# Antibody Fv design against a Bacillota XRE family regulator

Target, a DNA-binding XRE family transcriptional regulator from Bacillota: MEERPNNLLEARKSAGLSRNKAAEDLKVDPKTLYRYENGTQCPNVYVAIRLSEYYHRTVKELFPPRSGI

Starting Fv: VH: QVQLVQSGAEVKKPGASVKVSCKAFGYTFTSSRIHWVRQAPGQGLEWVGWILPSLGITRYAQKFQGRVTMTRDTSISTAYMELSRLRSDDTAVYYCARLVYLDGTSILDYWGQGTMVTVSS VL: DIQMTQSPSSVSASVGDRVTIACQASQSISSDLNWYQQRPGKAPQLLIYKASILHSGVPSRFSGSGSGTDFTLTINSLQPEDFATYYCQQNLRQLFTFGGGTKLEIK

A model of the two together, with the target as the first chain:
């Protein structure tokens, strides 16, 4: 699924976290987190759940439906 | 029904440590953060920190950084808060509370019964 | 850290009175402010979230307003069960801060 746009960057900034700190906590490479945030890479469902738990936002809020999926 | 059950009251001397437990019932323990909030006798609520049980990630209030450690055991759905180098002004009721998502924000919906920790010579 | 200042620290009022409690944040928290009620000897309970939305089961005599830094909780026509301590709370940046509390007492 192609990501456009998502709310990952907003969630991280709202939490007051650097990308490096968030990547460390989420156990992902900072470059991968950057690609998730800018939409050039989509996380799989298990990583999306981890992001949802970490930011305390629903998956739907982090990845809003674009075409009513 | 959702319930948080805490360990019993503790009496400690200054300089000691205390570890309070919070056992969760009635929901998926790993899906929600557990917050710890304390209240000194006759005083207001003071946030101590939270733990995310699934990842073991913690955040602590600046005042407690270096003295508090929050852990969990997911196999028994239990969160722990350990406070070291106790002082008399650490005398308080310590609550655990579940964080949930509600209409675009996060709230503490279920609270434990509280654990009185008394620090005296 | 964000500081939360509540005023007044206590209020004496009679059943039927209207009471207003204020909460001020040291920096803007948009509308991300919650109110909790704590009766003596009990754990706190959620009353209002997102500054103005009543939690399920909360009577309509309670209302909240504000955004940015200045927030109020209003109780219209006080009832005996409303005599409790009220706390505002914010959770910006995954960090929680409570106000100092306002104790509402029977006059």
């Amino acid at each position: 699924m192609e990501e456009r746009p998502n709310n990952l960057l907003e969630a991280r900034k709202s939490a007051g976290l650097s990308r490096n700190k968030a990547a460390e906590d989420l156990k992902v490479d900072p470059k991968t987190l950057y690609r998730y945030e800018n939409g050039t890479q989509c996380p799989n469902v298990y990583v999306a759940i981890r992001l949802s738990e970490y930011y305390h936002r629903t998956v739907k809020e982090l990845f809003p439906p674009r075409s009513g999926i | 029904q959702v319930q948080l059950v805490q360990s019993g009251a503790e009496v400690k001397k200054p300089g000691a440590s205390v570890k309070v437990s919070c056992k969760a019932f009635g929901y998926t323990f790993t899906s929600s953060r557990i917050h710890w909030v304390r209240q000194a006798p006759g005083q207001g609520l003071e946030w101590v920190g939270w733990i995310l049980p699934s990842l073991g990630i913690t955040r602590y209030a600046q005042k407690f950084q270096g003295r508090v450690t929050m852990t969990r055991d997911t196999s028994i759905s239990t969160a722990y808060m350990e406070l070291s180098r106790l002082r008399s002004d650490d005398t308080a009721v310590y609550y655990c509370a579940r964080l949930v998502y509600l209409d675009g924000t996060s709230i503490l919906d279920y609270w434990g019964q509280g654990t009185m920790v008394t620090v005296s010579s | 850290d964000i500081q939360m200042t509540q005023s007044p620290s206590s209020v004496s009022a009679s059943v039927g009175d209207r009471v207003t409690i204020a909460c001020q944040a040291s920096q803007s928290i948009s509308s991300d402010l919650n109110w909790y009620q704590q009766r003596p000897g009990k754990a706190p309970q959620l009353l209002i979230y997102k500054a103005s939305i009543l939690h399920s089961g909360v009577p309509s005599r309670f209302s909240g307003s504000g955004s940015g830094t200045d927030f109020t909780l209003t109780i219209n026509s006080l009832q005996p069960e409303d005599f409790a301590t009220y706390y505002c709370q914010q959770n910006l940046r995954q960090l929680f801060t409570f106000g100092g509390g306002t104790k509402l007492e029977i006059k």

The site lay mainly along the target's Arg50 to Glu61, where a loop of His56, Arg57 and Thr58 joined two helical stretches, and extended to target residues near Ala15 and Asp25. All structures and binding outcomes here were computed, and none was measured. Binder residues are labelled heavy or light and numbered sequentially along each chain.

At the start, heavy Arg33 in CDR-H1 hydrogen-bonded to the backbone of target Tyr54, while CDR-H2 met target Asp25, Arg50, Glu53 and Tyr54. CDR-H3 covered the target loop and Glu61, and CDR-L3 lay against target Ala15. Each step was built on, and compared with, the best design so far, called the working design.

Step 1. Two swaps were made, heavy Arg33Tyr and Tyr101Asn, and the predicted outcome for binding was a decline. Besides its backbone hydrogen bond, heavy Arg33 had rested on target His56. Heavy Tyr101 had spanned the target loop and hydrogen-bonded to Glu61. The variant could not be placed reliably, so its contacts were unknown, though asparagine may have been too short to cover the same surface.

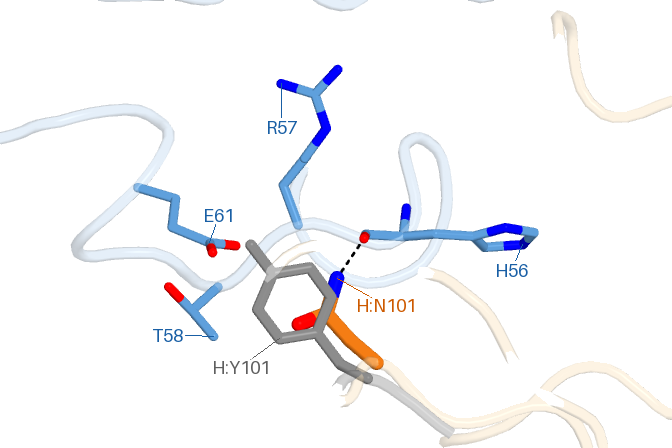
Heavy Tyr101Asn, with the old side chain in gray, the new one in orange, and target His56, Arg57, Thr58 and Glu61 in blue. The close-ups each come from a single predicted structure, whose polar contacts are dashed; some don't hold up in repeat predictions, and the text doesn't count them.

Step 2. The heavy Leu52Asn and Tyr101Glu variant was dropped, as it was predicted to bind worse. Heavy Leu52 in CDR-H2 had leaned on target Glu53, and heavy Tyr101 had bonded to target Glu61. No dependable model of the new complex emerged. Repulsion between the new glutamate and target Glu61 was plausible, but could not be separated from the loss of the leucine.

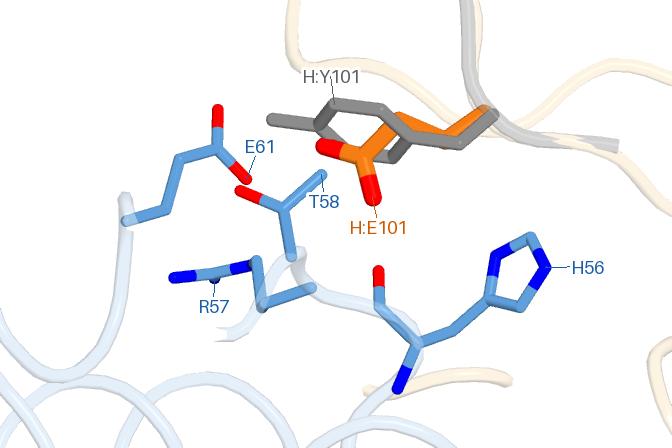
Heavy Tyr101Glu, overlaid on the earlier design's pose, with target His56, Arg57, Thr58 and Glu61.

Step 3. Given heavy Tyr101Arg and Ser106Asp, the binder was expected to bind far better. In CDR-H3, heavy Arg101 replaced the tyrosine's hydrogen bond to target Glu61 with a salt bridge and also bonded to the backbone of target His56. Heavy Asp106 kept the serine's hydrogen bond to that histidine and added packing against it. These gains apparently outweighed the like charge of target Arg57 nearby, the lost contact with target Thr58, and the loss of light Gln94's bond to the backbone of target Tyr54. Both swaps entered the working design.

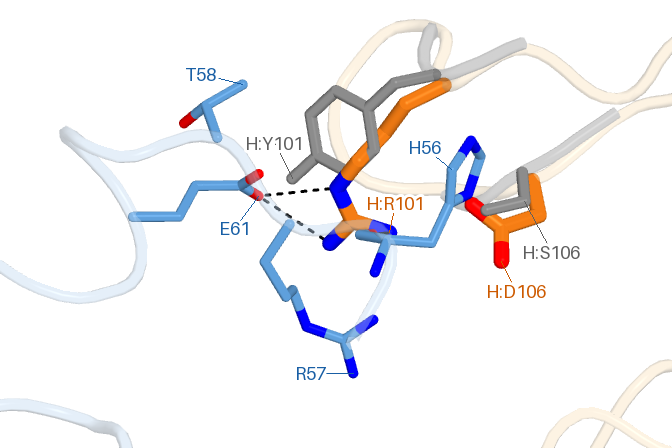
Heavy Tyr101Arg and Ser106Asp with target His56, Arg57, Thr58 and Glu61.

Step 4. The heavy Asp103Gly and light Gln94Phe variant bound about equally, by prediction. Heavy position 103 had no lasting target contact in either form. Light Gln94 in CDR-L3 had touched target Ala15 and hydrogen-bonded to the backbone of target Tyr55, whereas phenylalanine spread over the target's Ala15, Leu17, Tyr54 and Tyr55. The wider hydrophobic contact may only have paid for the lost bond. Neither swap was kept.

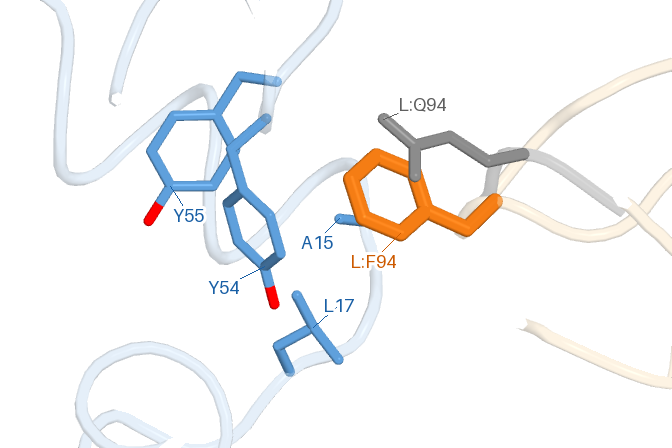
Light Gln94Phe with target Ala15, Leu17, Tyr54 and Tyr55.

Step 5. The binder received heavy Leu55Met with light Arg93Gly and Gln94Phe, and the predicted outcome was an improvement. Heavy Met55 in CDR-H2 lay against target Arg50 and Tyr54, as leucine had. Light Arg93 had rested on target Ala15 and Gly16, while glycine only grazed target Ser14 and Ala15. Light Phe94 covered the same patch as in step 4. Since that step brought no gain, the methionine or glycine probably contributed, perhaps together with the ring. All three swaps were carried forward.

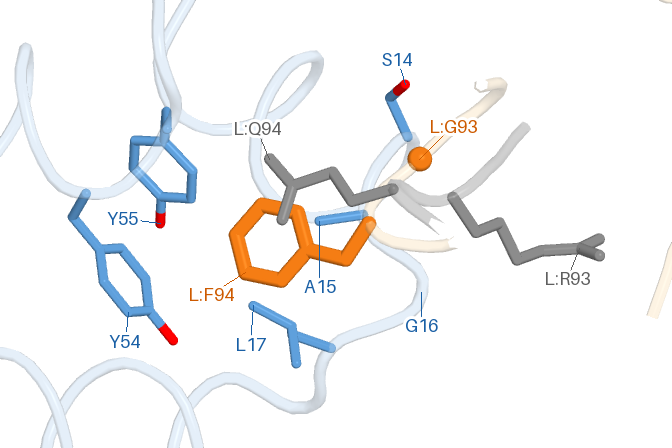
Light Gln94Phe and Arg93Gly with target Ser14, Ala15, Gly16, Leu17, Tyr54 and Tyr55.

Step 6. The variant with heavy Arg101Tyr and Asp106Ser plus light Phe94Gln was dropped, with far worse predicted binding. These reversions turned the salt bridge to target Glu61 back into a hydrogen bond and left heavy position 106 bonded to target His56 without the packing. Light Gln94 bonded to the backbone of target Tyr54 but left most of the hydrophobic patch. This step alone could not show which loss mattered most.

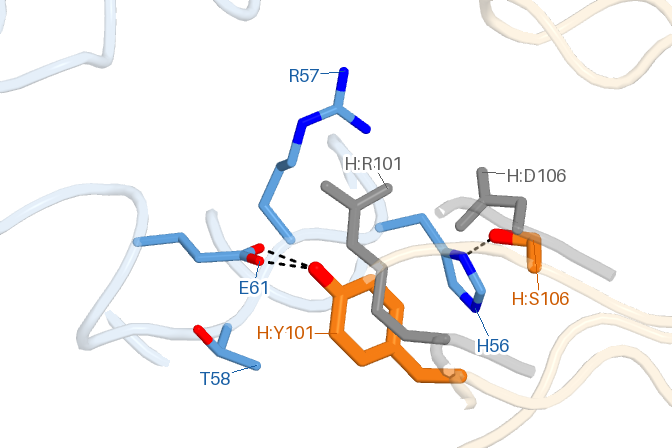
Heavy Arg101Tyr and Asp106Ser with target His56, Arg57, Thr58 and Glu61.

Step 7. With heavy Leu52Tyr and Leu99Phe plus light Phe94Met, the binder was expected to bind far worse. Heavy Leu52 had fitted against target Glu53, heavy Leu99 against target His56, and light Phe94 against the hydrophobic patch. The variant's placement was too uncertain to give contacts. Aromatic rings may have crowded the spaces the leucines filled, although the light swap could also have contributed.

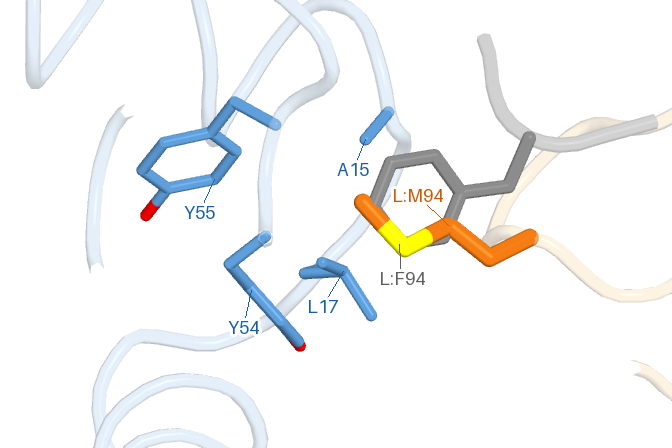
Light Phe94Met with target Ala15, Leu17, Tyr54 and Tyr55.

Step 8. The heavy Arg33Gln and Val100Asn variant bound far worse, as modelled. Heavy Gln33 lost the backbone hydrogen bond to target Tyr54 and hardly reached that residue. Heavy position 100 only brushed target His56 before and after, and a new backbone-to-backbone bond between light Gly93 and target Ala15 did not rescue the design. The contacts suggested that arginine's reach mattered, though the asparagine might also have disturbed CDR-H3.

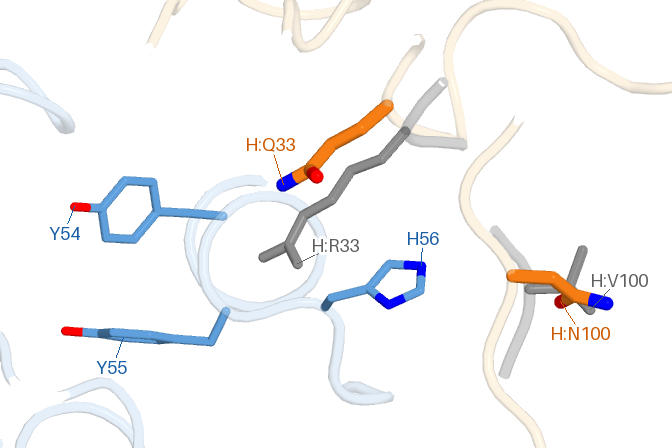
Heavy Arg33Gln and Val100Asn with target Tyr54, Tyr55 and His56.

Step 9. Heavy Asp106Ser was combined with light Ser31Thr and Phe94Gln, and the predicted outcome was essentially no change. Heavy Ser106 retained the hydrogen bond to target His56, light position 31 made no steady contact either way, and light Gln94 touched only target Ala15. Two of the reversions from step 6 were thus tolerated with heavy Arg101 present, which pointed to the arginine as the important loss there. The working design stayed as it was.

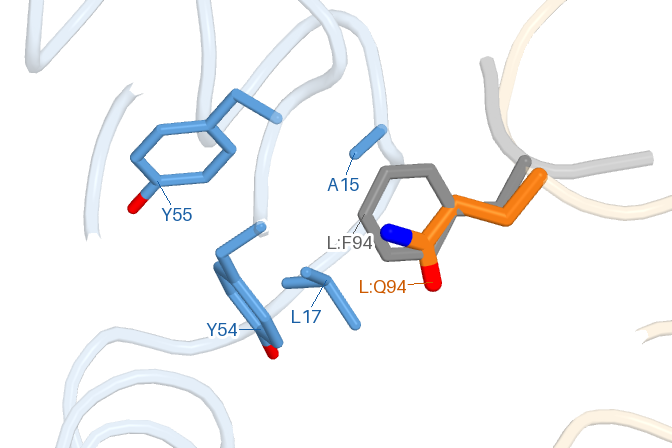
Light Phe94Gln with target Ala15, Leu17, Tyr54 and Tyr55.

Step 10. The heavy Met55Leu and Val100Glu variant was discarded, being predicted to bind far worse. Heavy Leu55 kept contact with target Arg50 but lost target Tyr54, and heavy Glu100, like valine, scarcely met target His56. These small shifts did not explain so large a decline. Leucine had served in earlier working designs, so the added charge in CDR-H3 was the likelier, but unproven, cause.

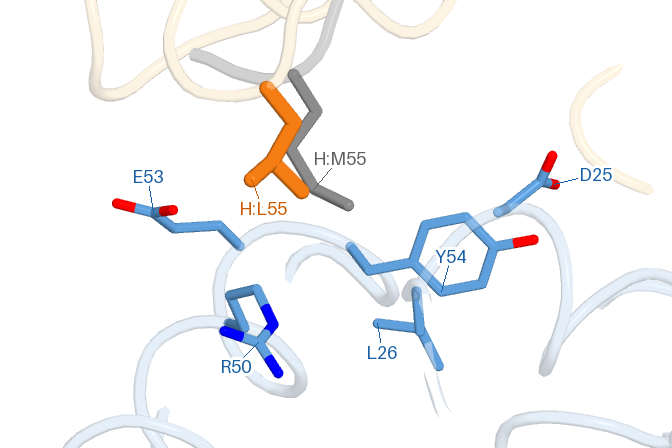
Heavy Met55Leu with target Asp25, Leu26, Arg50, Glu53 and Tyr54.

Step 11. Given heavy Ser54Arg, Ile57Val and Asp106Arg, the binder was expected to bind far worse. In CDR-H2, heavy Arg54 exchanged a hydrogen bond to target Glu53 for a salt bridge, while the shorter heavy Val57 kept target Asp25 but lost Tyr54. Heavy Arg106 still lay against target His56, but gave up the hydrogen bond and brought positive charge near target Arg57. That repulsion and the lost contacts probably outweighed any benefit from the salt bridge.

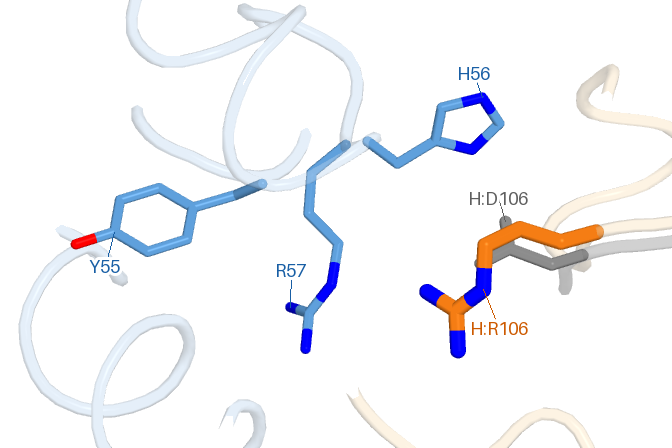
Heavy Asp106Arg with target Tyr55, His56 and Arg57.

Step 12. The heavy Arg33Gly and light Phe94Asp variant bound far worse, by prediction. Its position on the target remained unresolved, leaving only chemical inference. Glycine had no side chain to bond with the backbone of target Tyr54, and aspartate offered a charge to the hydrophobic patch that light Phe94 had covered. Either could have been costly.

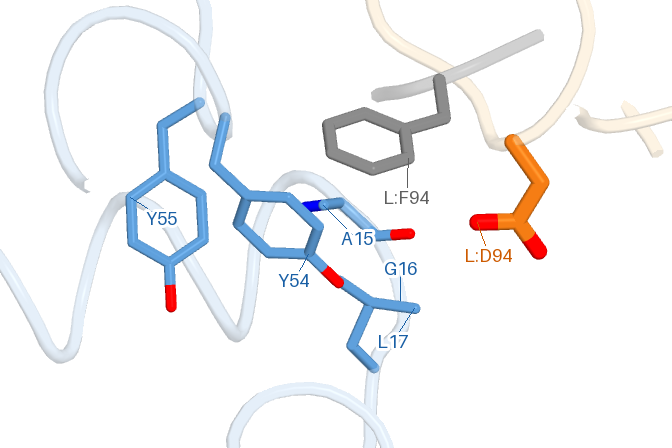
Light Phe94Asp, overlaid on the earlier design's pose, with target Ala15, Gly16, Leu17, Tyr54 and Tyr55.

Step 13. The swaps were heavy Arg33Glu with light Leu92Tyr and Phe94Leu, and the computed outcome for binding was a steep decline. The new contacts could not be modelled with confidence. Unlike arginine, glutamate would not normally donate a hydrogen bond to the backbone of target Tyr54. The light swaps also removed the ring from the hydrophobic patch and added bulk where light Leu92 had just skimmed target Ser14, so the cause was not isolated.

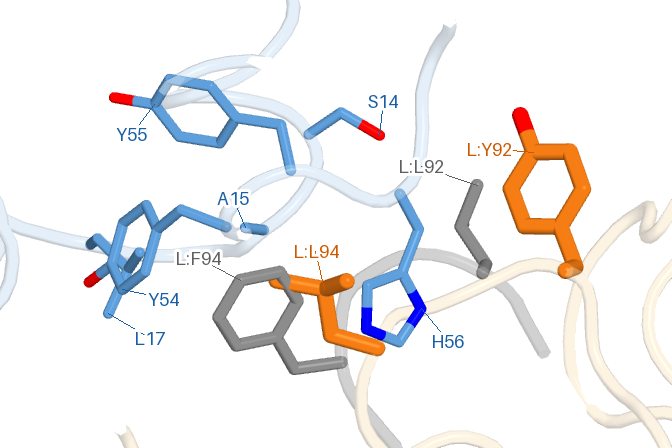
Light Phe94Leu and Leu92Tyr with target Ser14, Ala15, Leu17, Tyr54, Tyr55 and His56.

Step 14. The variant with heavy Gly104Asp plus light Leu92Ile and Phe94Trp showed no clear gain or loss in predicted binding. Light Trp94 covered the same target residues as phenylalanine, suggesting room for a larger ring, and light Ile92 lost the faint contact with target Ser14. Heavy Asp104 pressed against the like-charged target Glu61, which glycine had hardly touched. Elsewhere, heavy Arg59 lost both a salt bridge to target Asp25 and a like-charge approach to target Lys21. These effects may have cancelled, and no swap was kept.

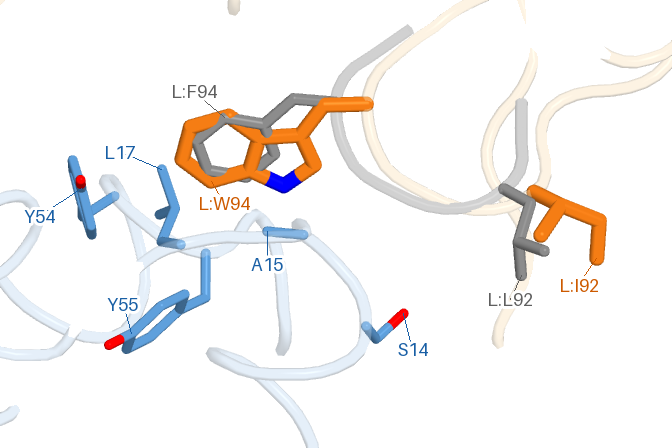
Light Phe94Trp and Leu92Ile with target Ser14, Ala15, Leu17, Tyr54 and Tyr55.

Step 15. With heavy Arg101Tyr and light Phe94Gln, the binder was expected to bind far worse. Heavy Tyr101 still lay along target His56 and Arg57, but offered target Glu61 a hydrogen bond in place of the salt bridge. Light Gln94 traded most of the hydrophobic patch for a bond to the backbone of target Tyr54. Because that light swap had been tolerated in step 9, the result again implicated heavy Arg101, whose loss heavy Asp106 did not cover.

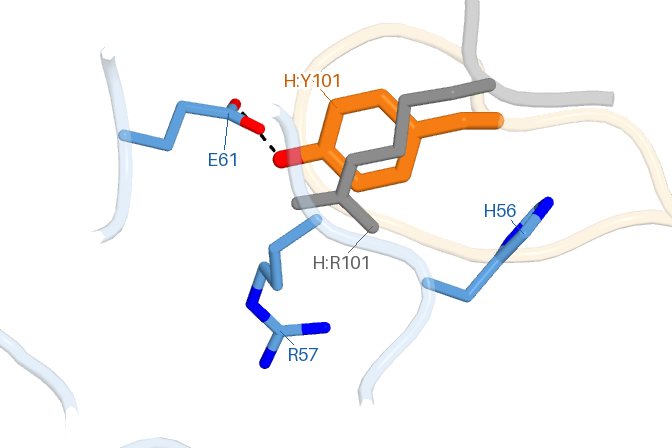
Heavy Arg101Tyr with target His56, Arg57 and Glu61.

Step 16. The light Ser30Gly, Asp32Ala and Asn91Val variant bound better, as modelled, and became the working design. None of these positions, two in CDR-L1 and one in CDR-L3, held a steady target contact before or after, so direct contacts did not explain the gain. Heavy Arg33 regained its packing against target His56, which might have reflected a small rearrangement of the binder's loops.

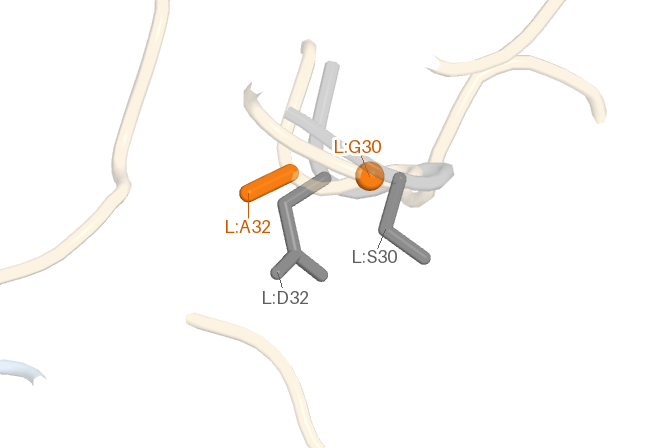
Light Ser30Gly and Asp32Ala, with no target residue near enough to be drawn.

The best design overall came from step 16. It carried heavy Leu55Met, Tyr101Arg and Ser106Asp with light Ser30Gly, Asp32Ala, Asn91Val, Arg93Gly and Gln94Phe. Its interface was modelled confidently, and it was predicted to bind far better than the starting Fv.

Final Fv: VH: QVQLVQSGAEVKKPGASVKVSCKAFGYTFTSSRIHWVRQAPGQGLEWVGWILPSMGITRYAQKFQGRVTMTRDTSISTAYMELSRLRSDDTAVYYCARLVRLDGTDILDYWGQGTMVTVSS VL: DIQMTQSPSSVSASVGDRVTIACQASQSIGSALNWYQQRPGKAPQLLIYKASILHSGVPSRFSGSGSGTDFTLTINSLQPEDFATYYCQQVLGFLFTFGGGTKLEIK

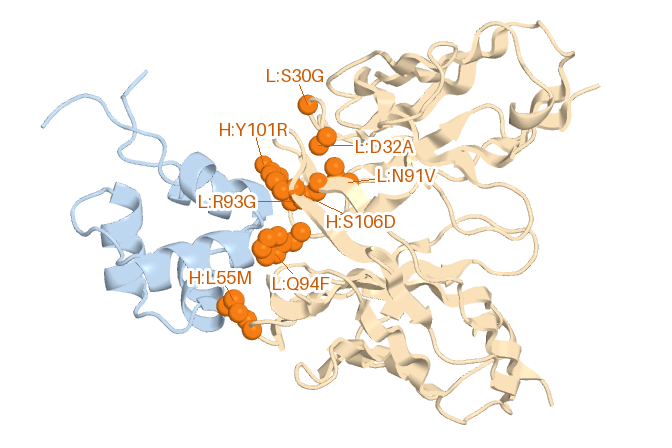
The whole final complex, with the target in pale blue, the binder in pale orange, and side chains that differ from the start as orange spheres.

Against this target, the predictions most clearly favored arginine at heavy 101, a long, positive side chain able to pair with target Glu61 despite Arg57 nearby. They also favored keeping heavy Arg33 on the backbone of target Tyr54. Every variant lacking it fared worse, though each carried other swaps. Around target His56, they favored leucine at heavy 99 and a small hydrogen-bonding residue, aspartate or serine, at heavy 106.

In the favored CDR-H2, heavy Leu52 and Ser54 supplied packing and a hydrogen bond to target Glu53. The hydrophobic heavy Met55 and Ile57 covered target Tyr54 and reached Leu26 and Asp25 respectively, while heavy Arg59 paired with target Asp25 and hydrogen-bonded to Tyr54. At light 94, phenylalanine or tryptophan covered the target's Ala15, Leu17, Tyr54 and Tyr55, although glutamine was tolerated. Small, nonpolar residues at light 30, 32 and 91 helped as a group.

The predictions disfavored combinations that put acid at heavy 33 or 101 or light 94, arginine at heavy 106, polar or charged residues at heavy 100, or aromatic rings at heavy 52 and 99. No swap was tried alone, so each of these position-level preferences remained an inference.